# Nanobody mutations at the surface of a Pseudomonadota transposase-family protein

The target is a Pseudomonadota protein annotated as "transposase and inactivated derivatives"; the sequence may represent one domain of it.

Target: MARLARVVIPGHPHHVTQRGNGRARTFFEDGDYALYRDLLAANCKAADVQVWAWCLMPNHVHLILVPSDPDGLRRALARVHRSYAGAIQARRKRTGHFWILR

Starting nanobody (VHH): QVQLQESGGGLVQPGGSLRLSCAASGSISSFLMVGWYRQAPGKQRELVAAILIDGRIFYADSVKGRFTISRDNAKNTVYLQMNSLKPEDTAVYYCTAAVPSRPGLYWGQGTQVTVSS

The predicted pose of the binder on its target:
Amino acid sequence: MARLARVVIPGHPHHVTQRGNGRARTFFEDGDYALYRDLLAANCKAADVQVWAWCLMPNHVHLILVPSDPDGLRRALARVHRSYAGAIQARRKRTGHFWILR
Amino acid sequence: QVQLQESGGGLVQPGGSLRLSCAASGSISSFLMVGWYRQAPGKQRELVAAILIDGRIFYADSVKGRFTISRDNAKNTVYLQMNSLKPEDTAVYYCTAAVPSRPGLYWGQGTQVTVSS
């Protein structure tokens, strides 16, 4: 689960972070960054979450997201991070936790 | 570690103007977001204005057309120009920032703005 503020306030910007397990790399090639951004856009749109900013680093991400309801961030982020991790782990033939658990 | 220091608050008559400043200890050009919240007595804190790292600017509906946020990257300073002030603008105004090094928002100590005749 991505790192969220203890209280989610709809309509307000939230600083969301997520790191690779053991500080491992999470982005390996340019296509990986593009895949993550596409998944973020699609899943945030589906959950009615606005994306204000992203900073994609080789081993972690920082996002500024504005949800419309108290649960939208969790729904969107769970789907983005599961889908991205699944795609990368399948390509790299790895199992186990891709993202650090919180 | 980012420190934010507000200044420029005070007492002003309705229709008047004030300019708030926020000096940051870090390079504000790298901040994901920098902006202003306010909290009136008995009310929840509300976002007033923000500048995003890509240059987009947000204003709360209650201040659109009256308030202007800007920044000076060379001085690491963010400004809030408040024109046509109303009594309902009375609040403590907080400078806030989101940076890539830590989750959550950094907050200044706040500066009081009082709009009263």

The site on the target consists of strand residues, including H14, H15, V51 to C55, M57, H62 and I64, and the loop residues H12 and P13. Numbering runs sequentially along each chain rather than following an antibody scheme.

None of these nanobodies has been made or assayed, so all structures and binding effects are predictions. Each trial mutates the best design so far, initially the starting nanobody, and is compared with it.

## Trial 1: A98S, V99I and G104L

Together, these CDR3 mutations are predicted to weaken binding greatly. Originally, A98 and V99 only graze the target, while the G104 backbone hydrogen-bonds to target H15. The variant has no reliable pose. Leucine may disturb a backbone shape that glycine allows, but its effect is not isolated.

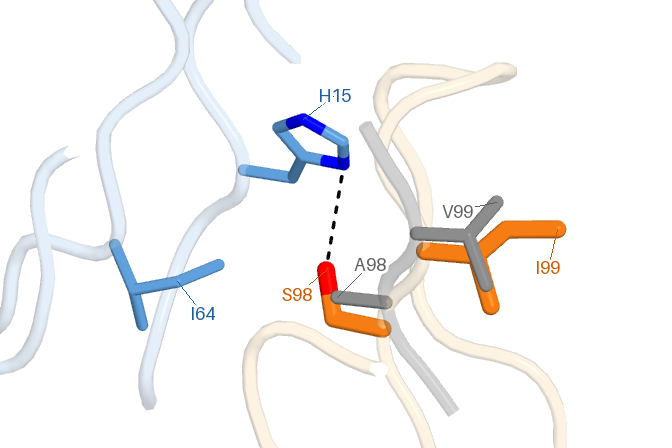
A98S and V99I beside target H15 and I64, with old side chains gray, new ones orange and target residues blue. Each close-up shows one of several predicted models, with close polar atoms joined by dashes; the text counts only contacts that most of the models share.

## Trial 2: A98G

Computed binding goes down sharply with A98G. This CDR3 alanine lies at the edge of contact with target H15 and I64, yet without its methyl group the nanobody cannot be placed confidently. Glycine may make the loop too flexible.

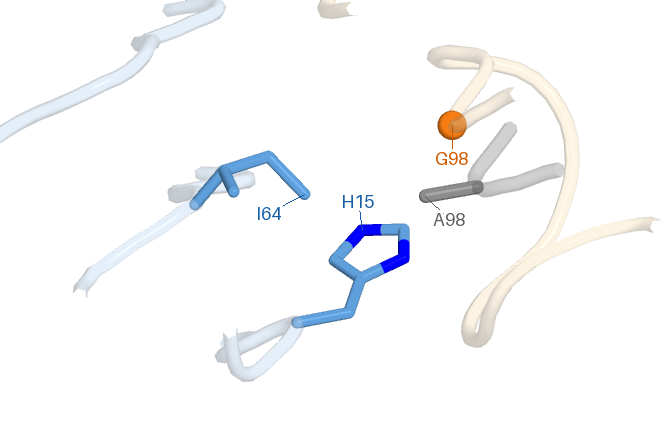
A98G near target H15 and I64.

## Trial 3: P100L

P100L leaves predicted binding about unchanged and is not kept. Leucine retains this CDR3 position's backbone hydrogen bond to target H62 and adds packing against target C55 and H62. The extra contact brings no clear benefit.

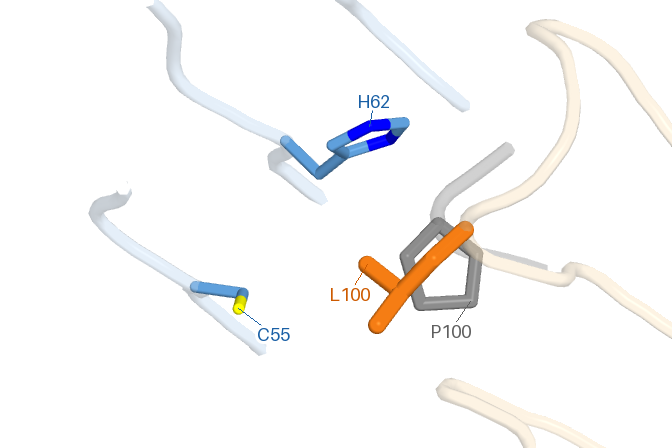
P100L with target C55 and H62.

## Trial 4: P103V

P103V, in CDR3, gives a poorer predicted binder. The proline only brushes target R3, H15 and T17, but with valine the pose becomes uncertain. Its ring may matter by shaping the loop beside the hydrogen-bonding G104.

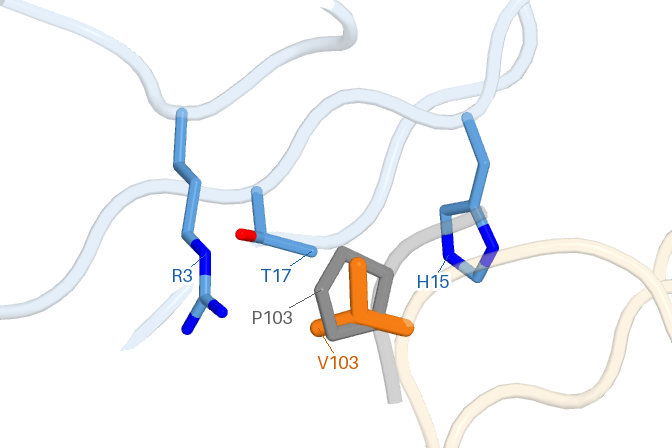
P103V near target R3, H15 and T17.

## Trial 5: P100N

P100N is predicted to weaken binding. Asparagine preserves the backbone hydrogen bond to target H62 and adds contacts with target C55, M57 and H62. Since leucine is tolerated here, the cost may come from placing a polar amide against a largely nonpolar patch.

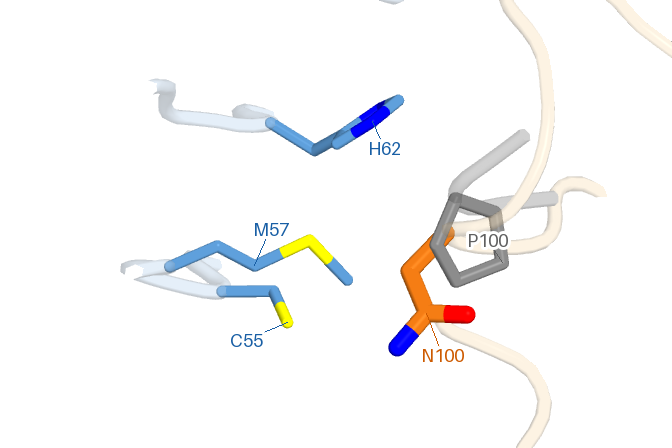
P100N with target C55, M57 and H62.

## Trial 6: I53R, R56K and V99L

With I53R and R56K in CDR2 and V99L in CDR3, the nanobody is expected to be a much weaker binder. No dependable pose emerges. I53 and V99 make only marginal contact, whereas R56 hydrogen-bonds to the backbone of target V51 and W52. Lysine keeps the charge but may not bridge both sites, although any of the mutations could contribute.

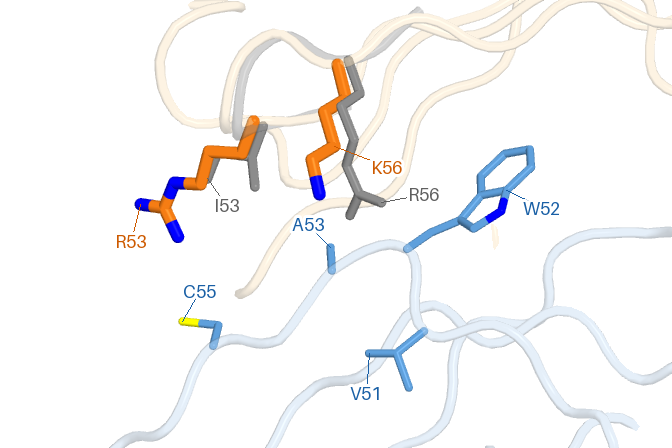
R56K and I53R near target V51, W52, A53 and C55.

## Trial 7: R56G

R56G alone sends computed binding far down. Glycine removes the side chain that bonds to the target backbone and rests against target W52, and the model no longer settles on a pose. This supports an anchoring role for the arginine.

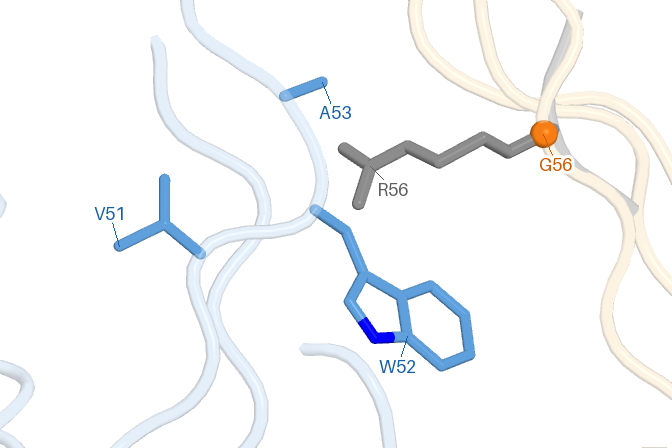
R56G beside target V51, W52 and A53.

## Trial 8: L105F

L105F, in CDR3, is predicted to strengthen binding greatly and becomes the best design so far. Leucine has no steady target contact, whereas phenylalanine packs against target P13, H14 and H15. Its broad, flat ring probably suits this surface of proline and histidine rings. Elsewhere, nanobody L32 gains contact with target A53, and nanobody Y37 forms a hydrogen bond to target H12.

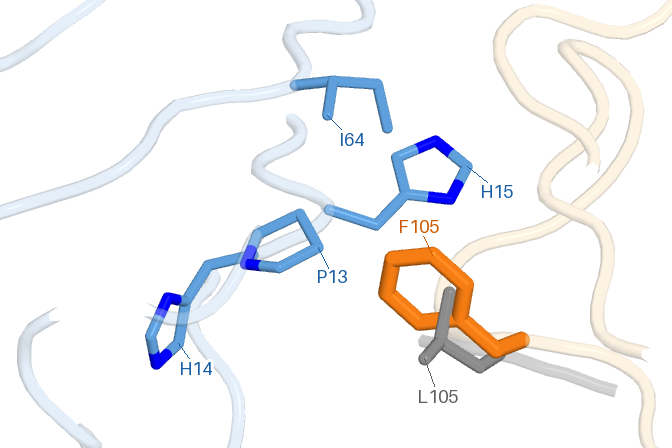
L105F with target P13, H14, H15 and I64.

## Trial 9: F105A

F105A yields a far poorer predicted binder. Alanine barely reaches target H15, and the nanobody shifts. Its M33 leaves target P13 and W52 for I64, and its Y37 loses the bond to target H12. New contacts from nanobody L32 and Q44 do not compensate, suggesting that the ring helps set the whole pose.

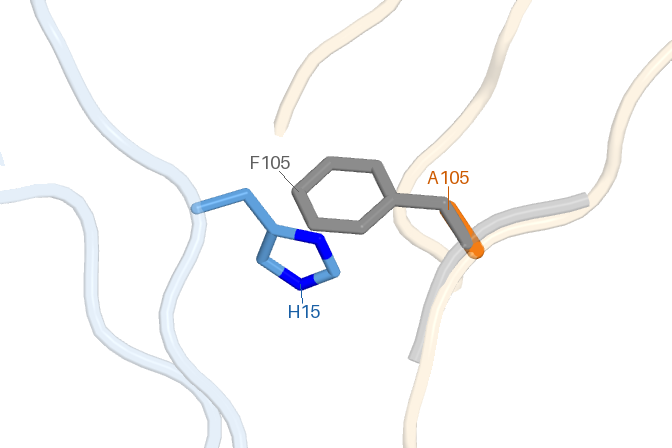
F105A near target H15, with the old binder laid onto the new pose.

## Trial 10: L52Y, R56L and V99S

Computed binding drops steeply with L52Y, R56L and V99S, and no convincing complex forms. Leucine cannot make the side-chain hydrogen bonds of R56, and tyrosine may be too bulky where CDR2 residue L52 meets target W52. The individual effects, including that of V99S, remain unresolved.

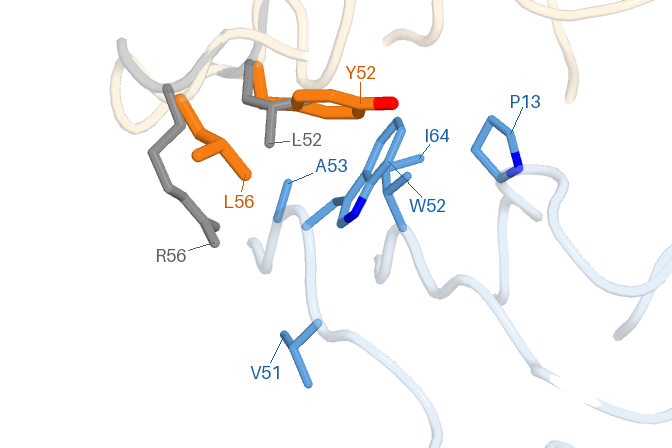
R56L and L52Y near target P13, V51, W52, A53 and I64, with the variant laid onto the earlier design's pose.

## Trial 11: M33A, V99Q and P100Y

This combination is expected to be a much weaker binder. Before mutation, CDR1 residue M33 packs against target P13 and W52, V99 is peripheral, and P100 contacts target C55 and H62. Afterwards the pose is undetermined. Alanine may leave a gap and tyrosine may crowd the site, but neither is tested alone.

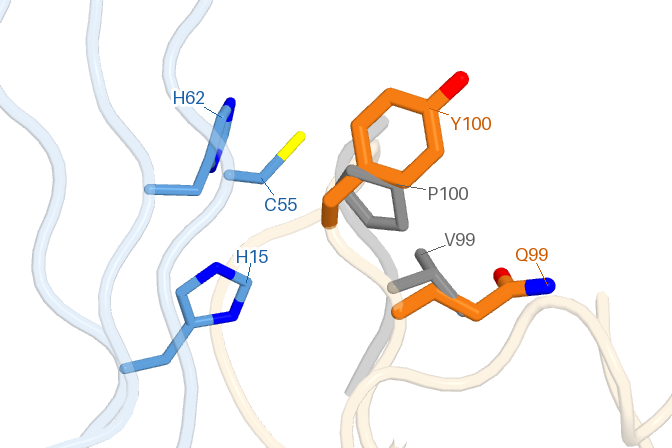
P100Y and V99Q near target H15, C55 and H62.

## Trial 12: M33L, L52V and V99D

Computed binding goes up with M33L, L52V and V99D, and all three are carried forward into the new best design so far. L33 still packs against target P13 and W52, V52 still meets W52, and D99 remains peripheral. The nanobody loses the Y37 bond to target H12 and the L47 contact with target P13. These contacts do not explain the gain, and no single mutation can be credited.

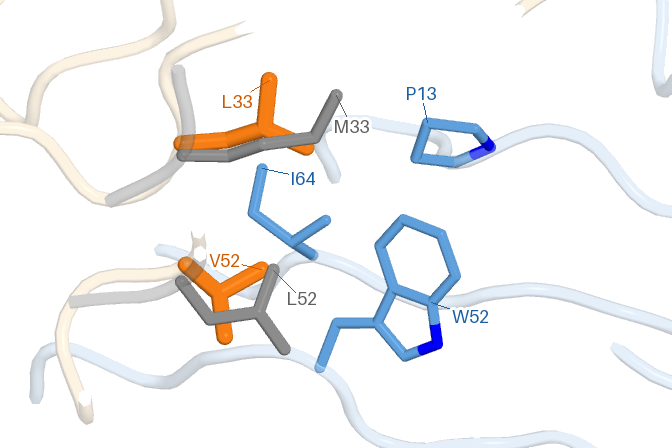
M33L and L52V with target P13, W52 and I64.

## Trial 13: P100L, R102I and F105L

These CDR3 mutations are predicted to weaken binding. L100 keeps the bond to target H62 but loses proline's contact with target M57, while I102 gains a backbone hydrogen bond to target H15. L105 only skims target P13, so the loss of the ring's packing is a plausible cause.

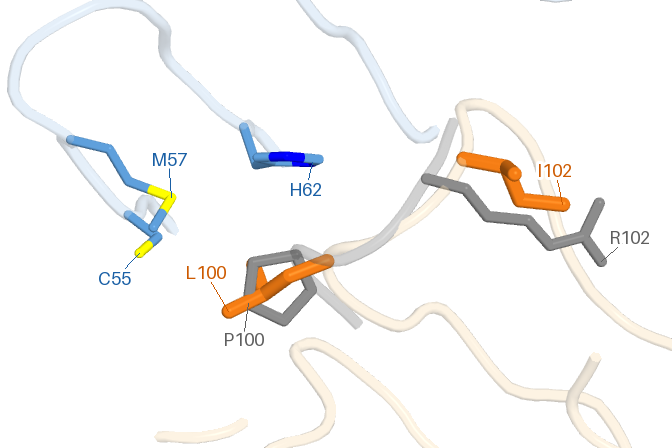
P100L and R102I with target C55, M57 and H62.

## Trial 14: F105L

The lone reversion F105L makes a much poorer predicted binder. Leucine holds no lasting target contact, and nanobody P100 stops packing against target H62, although L47 regains target P13. This confirms the value of phenylalanine in the model and suggests that the accompanying mutations in trial 13 partly offset its loss.

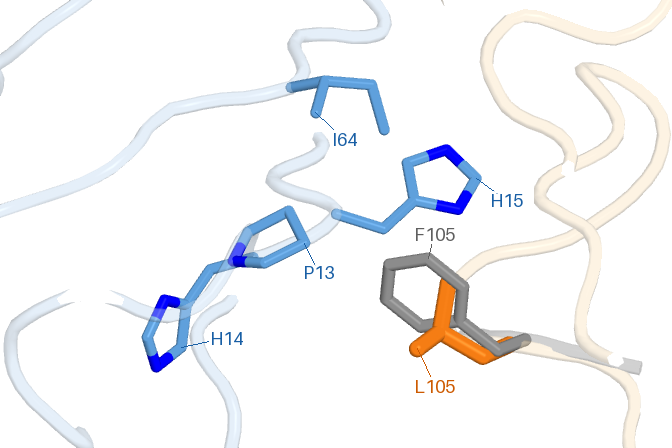
F105L near target P13, H14, H15 and I64.

## Trial 15: F58V

Computed binding goes down with F58V in CDR2. Both side chains pack against target W52, so the contact itself survives. Valine probably covers less of the tryptophan's indole than an aromatic ring does.

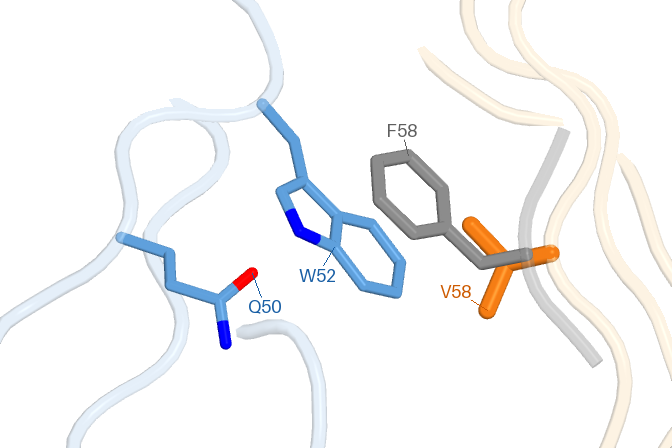
F58V beside target Q50 and W52.

## Trial 16: D54M, A98S and R102T

The variant with D54M, A98S and R102T is expected to be a weaker binder. In CDR2, methionine packs against target A53 and W54, where aspartate only grazed W52. S98 trades packing for a hydrogen bond to target H15, and the T102 backbone also bonds to H15. However, nanobody R56 loses its bonds to target V51 and W52, and L32 loses target A53, which may outweigh the gains.

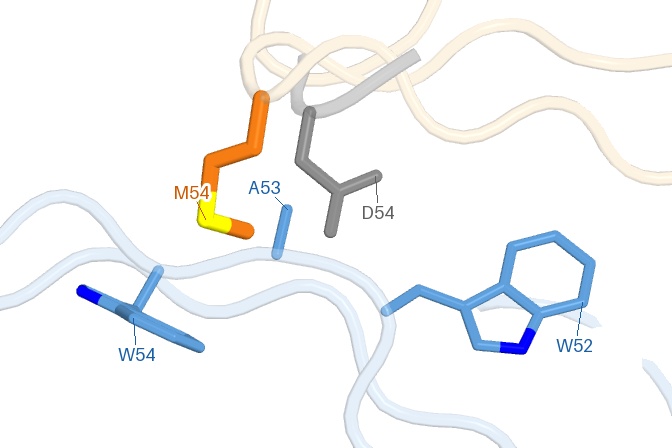
D54M with target W52, A53 and W54.

## Trial 17: L32K, R56K and P100I

L32K, R56K and P100I are predicted to weaken binding severely, leaving no trustworthy pose. CDR1 residue L32 packs against target H15, A53, H62 and I64, where a buried charge would probably be costly. The arginine's hydrogen bonds and the proline's packing are also at stake, so the cause cannot be assigned.

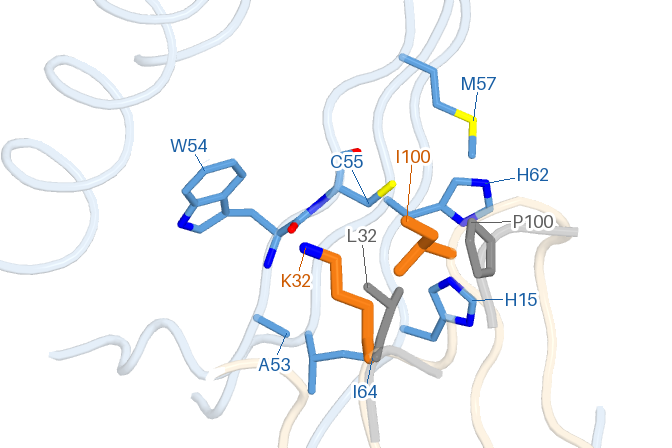
L32K and P100I near target H15, A53, W54, C55, M57, H62 and I64, with the variant laid onto the earlier design's pose.

## The final design and what the target favors

The best design overall comes from trial 12 and carries M33L, L52V, V99D and L105F. It is a far better predicted binder than the starting nanobody, with a confidently modelled interface.

Final nanobody: QVQLQESGGGLVQPGGSLRLSCAASGSISSFLLVGWYRQAPGKQRELVAAIVIDGRIFYADSVKGRFTISRDNAKNTVYLQMNSLKPEDTAVYYCTAADPSRPGFYWGQGTQVTVSS

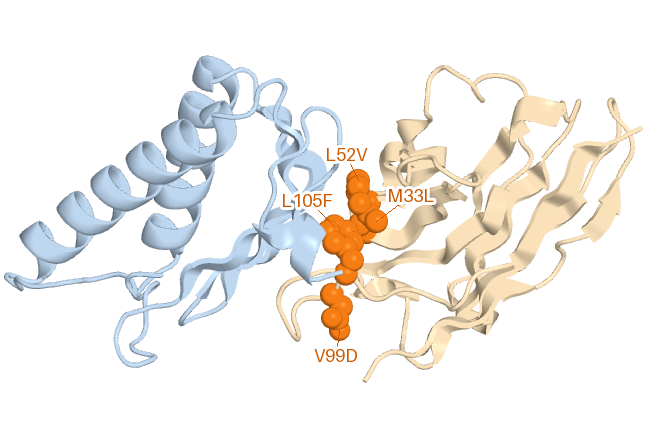
The final complex, with the target pale blue, the nanobody pale orange and side chains that differ from the start as orange spheres.

The predictions favor an aromatic ring at nanobody position 105, lying against target P13, H14 and H15, and arginine at 56, bonding to the backbone of target V51 and W52. Target W52 is best covered by nonpolar side chains: nanobody L33, L47, V52 and, preferably, an aromatic F58. Nanobody L32 supplies nonpolar packing against target H15, A53, H62 and I64.

In CDR3, the predictions favor keeping A98 and P103, along with the backbone hydrogen bonds from P100 to target H62 and from G104 to target H15. Position 100 tolerates leucine in the starting design but fares worse with asparagine. Substitutions to avoid are glycine at 56 or 98, valine at 58 or 103, and alanine or leucine at 105. Added contacts alone do not ensure better predicted binding, particularly when the R56 bonds or the F105 packing are lost.